Mutating a minibinder against a nucleotidyltransferase domain

The target is a nucleotidyltransferase domain-containing protein from the Bacteroidota/Chlorobiota group.

Target sequence: MDQAAVLEIVHRYAEAIREKFEFNRLFLFGSYAKGSFHEDSDIDIAVVFSDFDNALYMQWELMRLRRDLDIRIEPHPFRERDFEVSNPLVHEILQSGLEIKAEKVQH

Starting binder: NPNRLTIQERLGRAVVVLPQPPKGDSPAERRRIRSQIKEYLRENMKGPSEEDIDDMADFHVKRVFQ

Structure prediction before any mutation:
């Protein structure tokens, strides 16, 4: 599966999340973002929320949402306050990730 | 408890706490860590099915050994 096909899956996943939750930013990162992927690579997705009570419960919700789309989706929830470059994973996301812009604005 | 490992310390997020850190990267050690993660999730969450627990454990095992 090429990067363009993965991006379509990621857009559908972003839409599925938005039906239940408000999030600030969403990124494709890891091998599919860097072009170093193979057939069995995970689809690493970072989702940045303003806040949430418990990271394990948020992760559970995000993993449930992948089941009708693609089981290779690996969702990584972040609170906005924790989405800082001092975190090496966040540094990778910001350096080589592809931000998915959700277009919900109507004029 | 001494020698506890948190996934947060490896990834900068507090998600799972393990009673013992991994002693290396081997199939046997991955199975042991996966079992510990499943037990932690069962003890600390209400609602997930065993399938949910399996999915989440697979996610967290990868992060322990990254």
């Amino acid at each position: 599966m090429d990067q363009a096909a993965v991006l379509e899956i990621v857009h559908r996943y972003a839409e599925a999340i938005r039906e239940k939750f408000e999030f600030n930013r969403l990124f494709l990162f890891g091998s599919y973002a860097k072009g170093s992927f193979h057939e069995d690579s995970d689809i690493d997705i970072a989702v940045v929320f303003s806040d949430f009570d418990n990271a394990l419960y948020m992760q559970w919700e995000l993993m449930r949402l992948r089941r009708d789309l693609d089981i290779r989706i690996e969702p990584h929830p972040f609170r906005e306050r924790d989405f800082e470059v001092s975190n090496p994973l966040v540094h990778e996301i910001l350096q080589s990730g592809l931000e998915i812009k959700a277009e919900k604005v109507q004029h | 408890n001494p020698n506890r490992l948190t996934i947060q310390e490896r990834l900068g997020r507090a998600v799972v706490v393990l009673p013992q850190p991994p002693k290396g990267d081997s199939p046997a050690e991955r199975r042991r860590i996966r079992s510990q993660i499943k037990e932690y999730l069962r003890e600390n969450m209400k609602g997930p099915s065993e399938e949910d627990i399996d999915d989440m454990a697979d996610f967290h095992v990868k992060r322990v050994f990254q």

All structures and outcomes here are computed predictions, not measurements.

The first mutant of the starting binder carries M45→F and D55→Y. The binder's loop residue M45 rests against target L56, Y57 and W60, while its D55 only grazes target M63 and R66. Is this pair a gain or a loss for binding?

Prediction: A large loss. The mutant cannot be placed on the target with confidence. Two rigid rings may crowd the interface, but neither can be blamed alone. The parent, meaning the best design so far, stays the same.

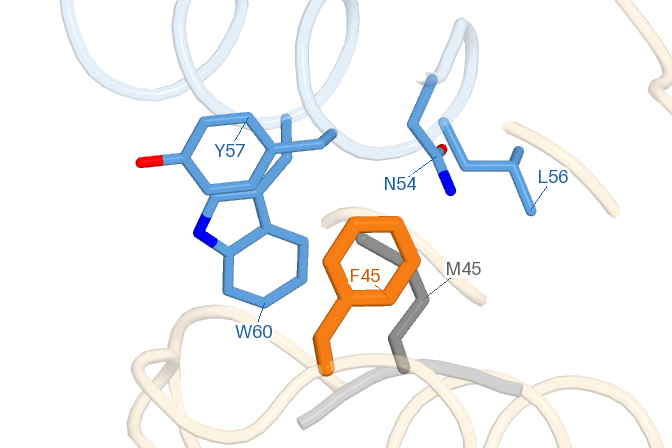
M45→F beside target L56, Y57 and W60, with the old side chain gray, the new one orange and target residues blue. Throughout, dashed lines are the polar contacts of just the one model drawn; a bond that most other predictions lack is treated as absent in the text.

In the parent, loop residue G47 brushes target W60, and E51 has no lasting contact. Does a mutant with G47→P and E51→N bind more weakly or more strongly?

Prediction: Much more weakly, most likely. No reliable binding arrangement emerges. Glycine allows backbone angles that proline forbids, so the loop may be distorted.

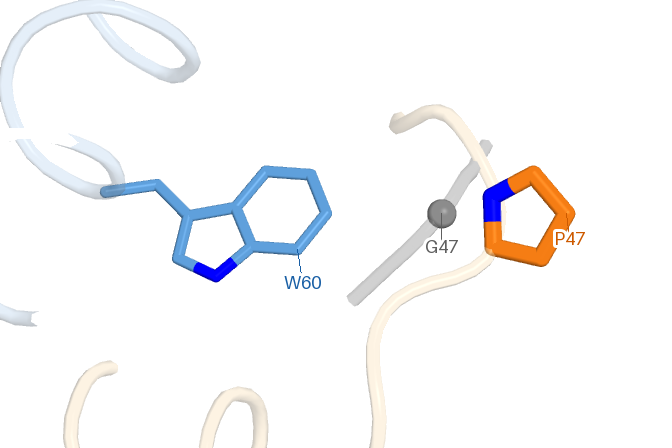
G47→P near target W60.

The binder's N44 lightly touches target Y57, as its D55 does target M63 and R66. Would you keep or drop a mutant with N44→S and D55→E?

Prediction: Either way; binding hardly shifts, and the parent stays. The longer E55 lies against target M63 and forms salt bridges with target R66 and R67, while S44 remains marginal. The binder's R13 loses its hydrogen bond to the backbone of target P77, perhaps offsetting those gains.

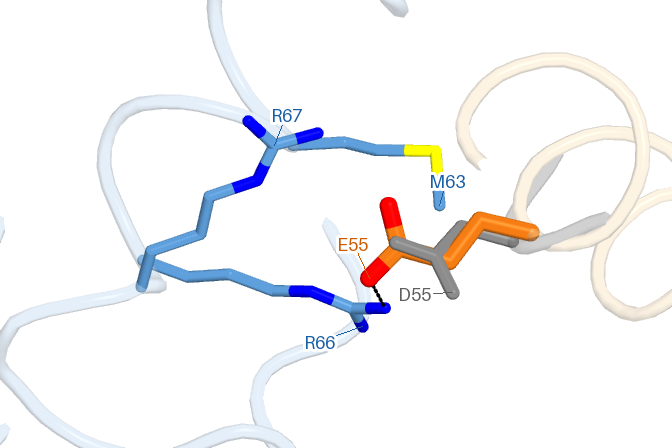
D55→E with target M63, R66 and R67.

The binder's D52 leans on target W60, hydrogen-bonds to it and forms a salt bridge with target R67. If D52→W is introduced with M45→L, in the loop over target L56, Y57 and W60, does binding go down?

Prediction: Yes, it drops sharply. The mutant's placement is uncertain. Tryptophan cannot replace aspartate's charge, and branched leucine may fit less well than flexible methionine.

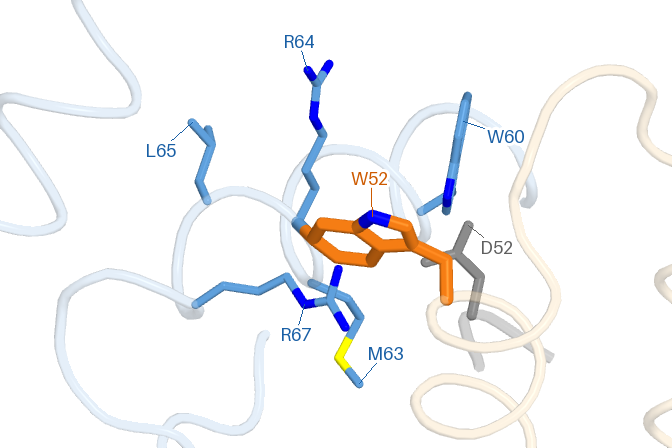
D52→W among target W60, M63, R64 and R67.

Another mutant pairs E51→D, at a position with no stable contact, with D52→Y, at the partner of target W60 and R67. Would you call it a stronger or weaker binder?

Prediction: Far weaker. Y52 lies against target W60, R64 and R67, but the hydrogen bond and salt bridge are gone, and D51 scarcely reaches R67. Even a new salt bridge from binder R13 to target D82 does not compensate. Added surface seems a poor substitute for aspartate's polar bonds.

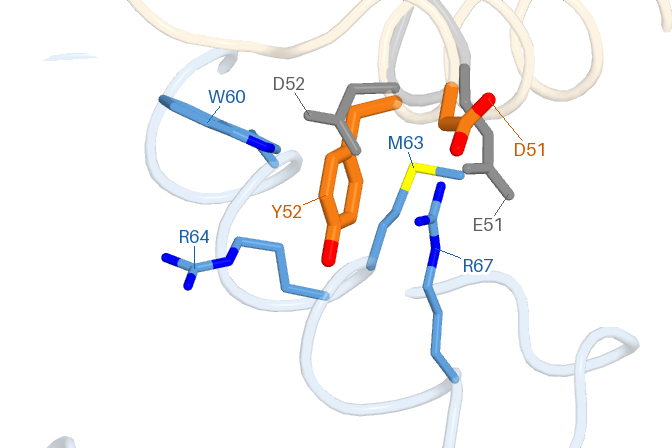
D52→Y and E51→D with target W60, M63, R64 and R67.

The binder's M45 and P48 both lie against target W60, and M45 also covers target L56 and Y57. Do M45→F and P48→L together cost anything in binding?

Prediction: Yes, a great deal. No trustworthy complex forms in the model. Both replacements are hydrophobic, which suggests that this patch needs a particular loop shape as well as nonpolar surface.

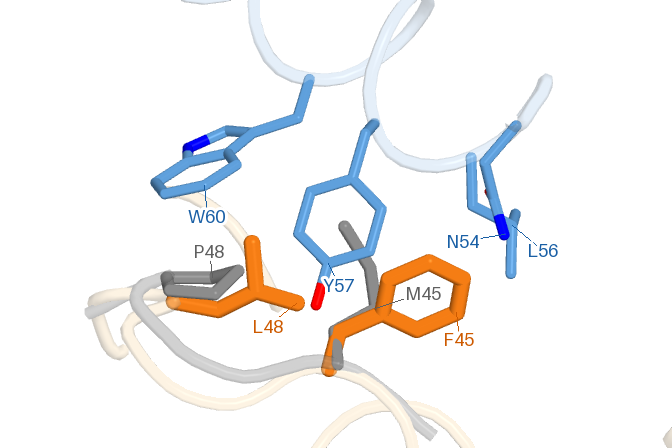
M45→F and P48→L, laid onto the parent's pose, with target N54, L56, Y57 and W60.

Now take P48→Y, at the proline resting on target W60, with D55→L, at the aspartate skimming target M63 and R66. Is that a gain or a loss?

Prediction: A heavy loss. The binder has no dependable placement. Removing proline may loosen the loop, and leucine offers no charge to the nearby target arginines.

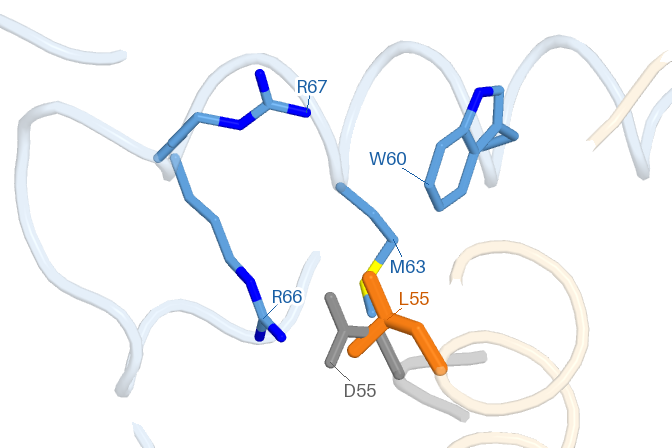
D55→L near target W60, M63, R66 and R67.

The binder's strand residue R13 hydrogen-bonds to the backbone of target P77 and lies against target F78, while its E51 makes no steady contact. Do R13→Q and E51→Q make binding weaker or stronger?

Prediction: Much stronger, most likely, and this mutant becomes the parent. Q13 keeps both contacts, and Q51 settles against target R67. Elsewhere, binder I7 meets target L56, and binder E9 meets target A55 and forms a salt bridge with target R79, although binder M56 and F59 each give up a contact. Removing a positive charge near target R79 may help, but the credit cannot be divided between the mutations.

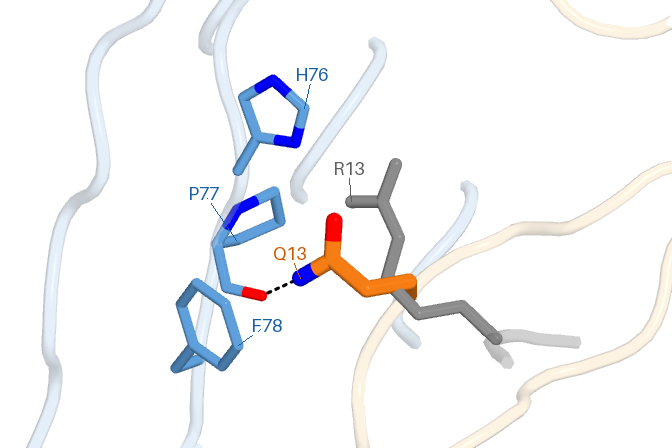
R13→Q, with the old binder laid onto the new pose, beside target H76, P77 and F78.

In the new parent, E9 touches target A55 and pairs with target R79, though it also sits near the like-charged target D82. Would you keep a mutant combining E9→Y with M45→E, in the loop on target L56, Y57 and W60?

Prediction: Drop it; binding suffers badly. The model cannot position it reliably. Plausibly, one mutation removes a useful charge while the other forces a charge onto a hydrophobic patch.

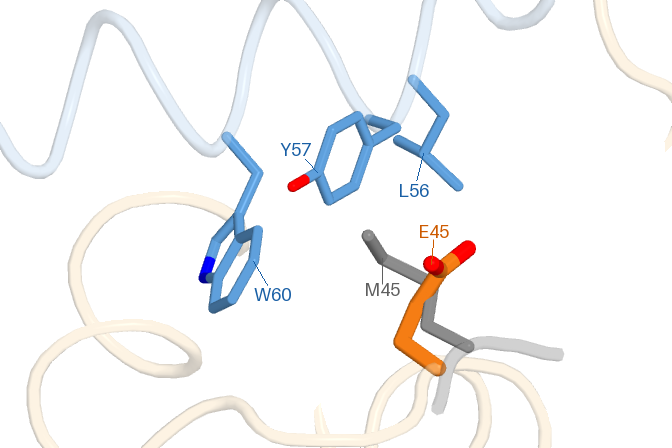
M45→E against target L56, Y57 and W60.

The binder's K46 hydrogen-bonds through its backbone to target Y57, and its R63 now only skims target E74 and H76. With K46→F and R63→T, does binding go down?

Prediction: No, it holds about steady, and the parent is retained. F46 keeps the backbone bond, T63 has no lasting contact, and binder F59 regains target H76. Neither original side chain appears to contribute much.

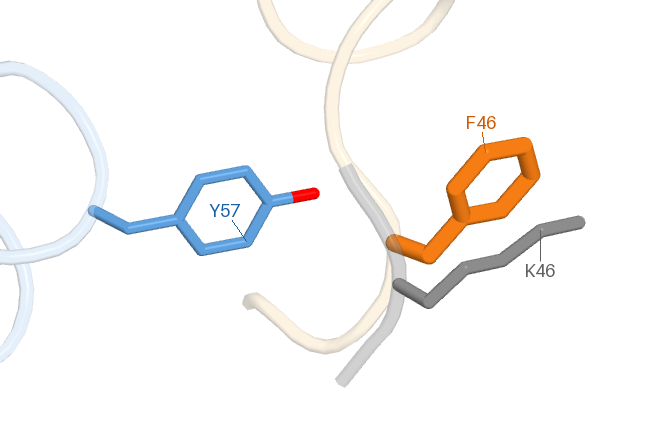
K46→F next to target Y57.

The binder's Q51 rests on target R67, and its M56 on target L56 and W60. Do Q51→Y and M56→H give a stronger or weaker binder?

Prediction: Weaker. Both new residues keep the same partners, and binder D55 switches its salt bridge from target R67 to R66. The contacts explain little, though polar histidine may suit this nonpolar site poorly.

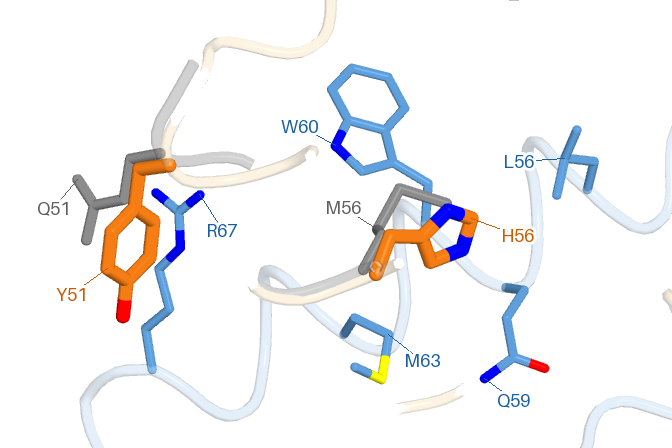
M56→H and Q51→Y with target L56, Q59, W60, M63 and R67.

The parent's E9 touches target A55 and pairs with target R79, and its D55 pairs with target R67. Is there a cost to E9→Q with D55→E?

Prediction: Yes, binding is lost. E55 bridges both target R66 and R67, but Q9 loses its hold, and binder Q13 no longer bonds to target P77. Since D55→E appeared earlier in a roughly neutral mutant, E9→Q is the likelier cause.

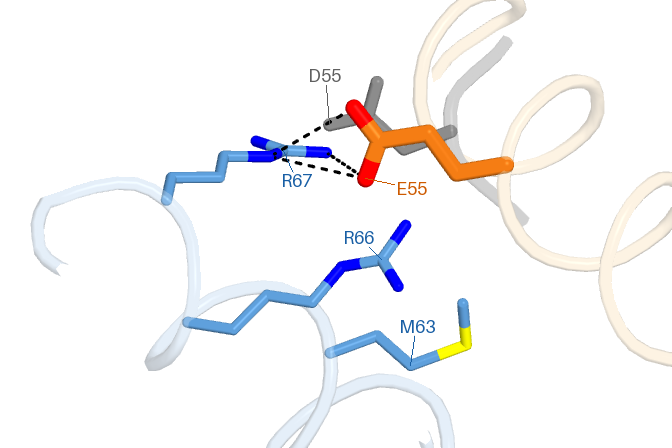
D55→E beside target M63, R66 and R67.

The binder's F59 lies across target Q59, M63 and E74. Is F59→G, together with E9→D at the partner of target A55 and R79, a gain or a loss?

Prediction: A large loss. The binder shifts, G59 barely reaches target E74, and D9 makes no stable contact. Glycine probably leaves a gap and destabilizes the helix, while aspartate keeps the charge but may be too short for target R79.

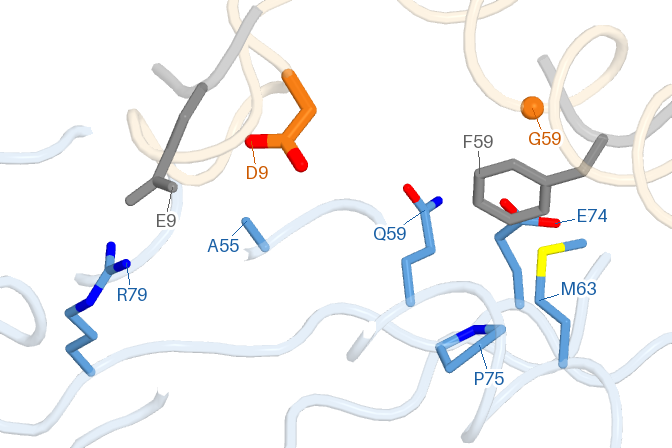
F59→G and E9→D with target A55, Q59, M63, E74 and R79.

The binder's H60 hydrogen-bonds to target Q59, and its M45 spans target L56, Y57 and W60. Is binding weaker or stronger with M45→I and H60→K?

Prediction: Far weaker, most likely. K60 preserves the hydrogen bond, but I45 misses target W60, and binder E9 loses target A55 and R79. Methionine's long, unbranched chain may be needed to cover all three residues.

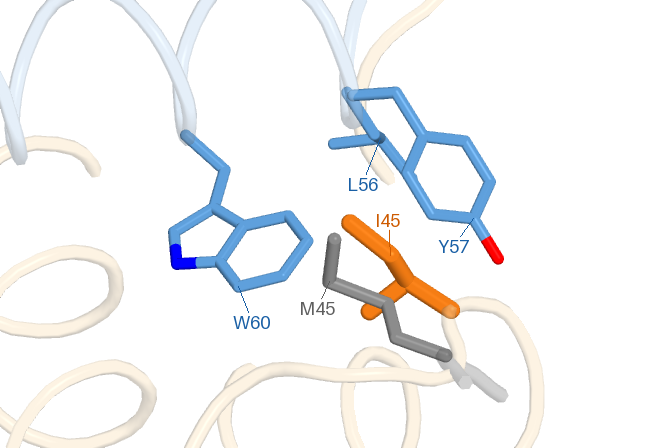
M45→I with target L56, Y57 and W60.

The parent's D52 bonds to target W60 and R67 and touches target R64, while its terminal Q66 hydrogen-bonds to target D42. Would you keep or drop D52→W with Q66→D?

Prediction: Drop it; binding falls steeply. No convincing placement is found. Tryptophan again removes the charge facing target R67, and D66 may be repelled by target D42.

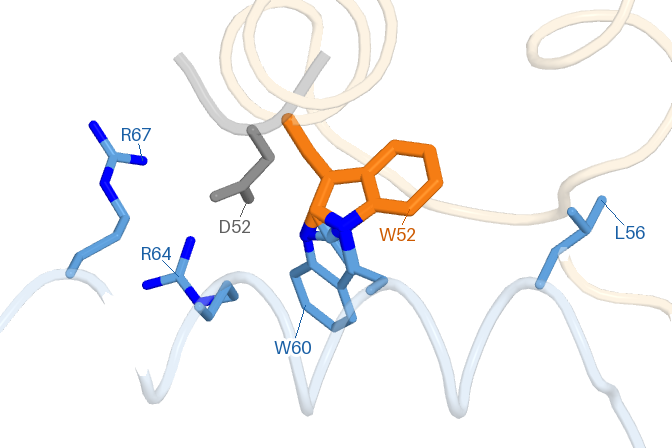
D52→W near target L56, W60, R64 and R67.

The binder's E9 engages target A55 and R79, and its Q13 bonds to the backbone of target P77 and touches target F78. Does binding go down with E9→L and Q13→W?

Prediction: Yes, it drops. L9 finds no lasting partner, and W13 rests on target P77 without the hydrogen bond or the F78 contact. This part of the target seems to prefer polar partners to hydrophobic bulk.

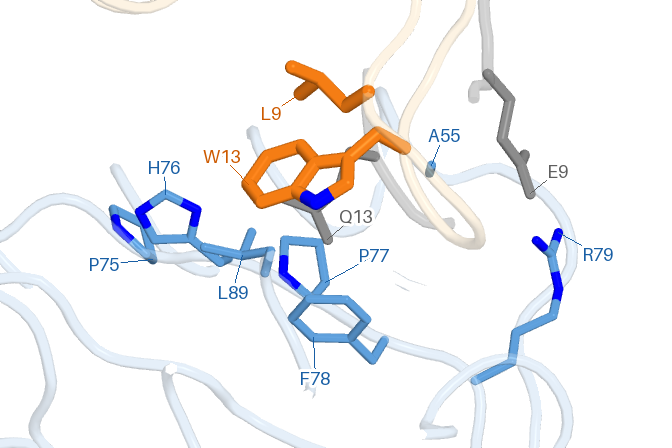
Q13→W and E9→L with target A55, P77, F78 and R79.

Consider E9→S, at the glutamate meeting target A55 and R79, with M56→Y, at the methionine on target L56 and W60. Is the result a stronger or weaker binder?

Prediction: Much weaker. Its position on the target is unresolved. Serine cannot make the salt bridge, and tyrosine may be too bulky for the methionine's place.

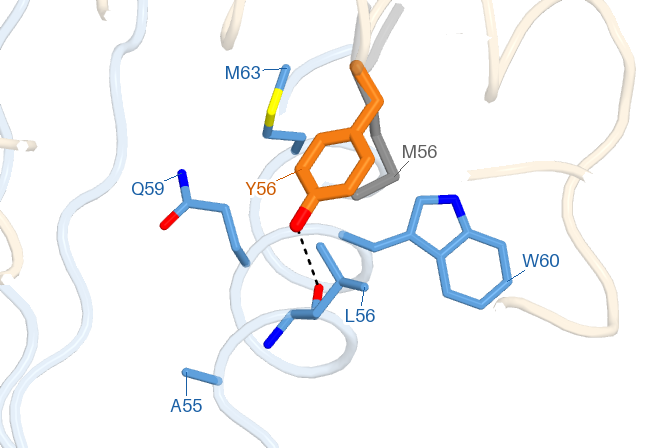
M56→Y among target A55, L56, Q59, W60 and M63.

The binder's Y40 just brushes target L56, and its M56 rests on target L56 and W60. Do Y40→W and M56→L cost anything in binding?

Prediction: No, they gain binding, and this mutant becomes the parent. W40 sits against target L56, while the binder's new L56 contacts target Q59, W60 and M63. Binder E9 adds a hydrogen bond to the backbone of target A55, and binder F59 regains target H76, though binder I7 loses its contact. The larger ring and compact leucine may share out the hydrophobic surface better, but neither is tested alone.

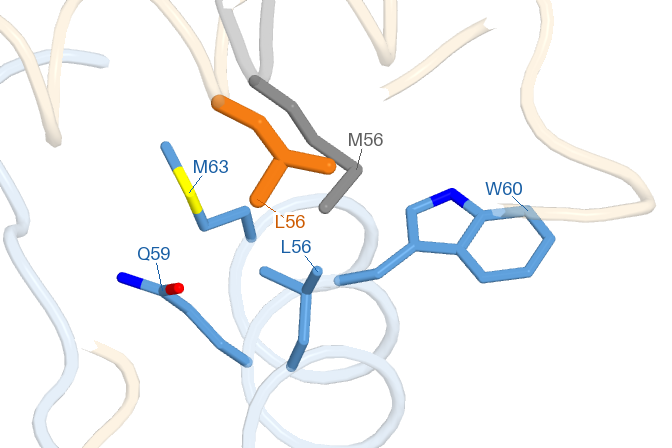
M56→L with target L56, Q59, W60 and M63.

The best design overall carries R13→Q, Y40→W, E51→Q and M56→L. It has a confidently modelled interface and is predicted to bind far better than the starting binder.

Final binder: NPNRLTIQERLGQAVVVLPQPPKGDSPAERRRIRSQIKEWLRENMKGPSEQDIDDLADFHVKRVFQ

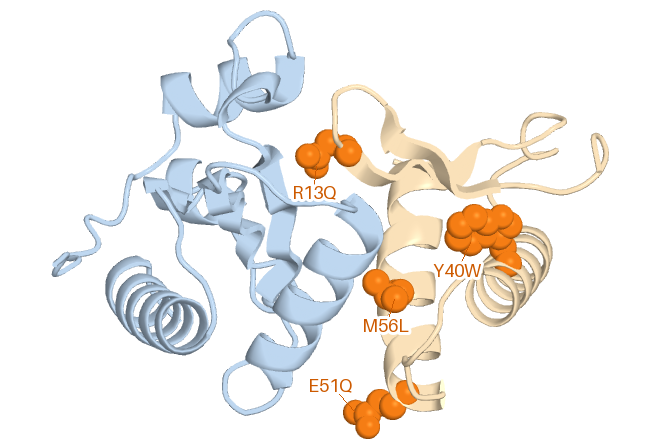
The final complex, with the target pale blue, the binder pale orange and the side chains that differ from the start as orange spheres.

The predictions favor well-fitted hydrophobic cover for target L56, Y57, W60 and M63. On the binder, that means tryptophan at 40, leucine at 41 and 56, methionine at 45, proline at 48 and phenylalanine at 59. Around this core they favor acidic binder residues facing target arginines: glutamate at 9 for R79, aspartate at 52 for R67, and aspartate or possibly glutamate at 55 for R66 and R67. Binder Q13 supplies a hydrogen bond to the backbone of target P77, binder H60 one to target Q59, and binder K62 pairs with target D42 and E74. Binder positions 44, 46 and 63 appear more tolerant.

The predictions disfavor replacing the binder's E9, M45 or D52, altering its G47 and P48 loop, stripping the ring from position 59, or putting histidine or tyrosine at 56. Every mutant carries two mutations, so each of these single-position preferences is an inference.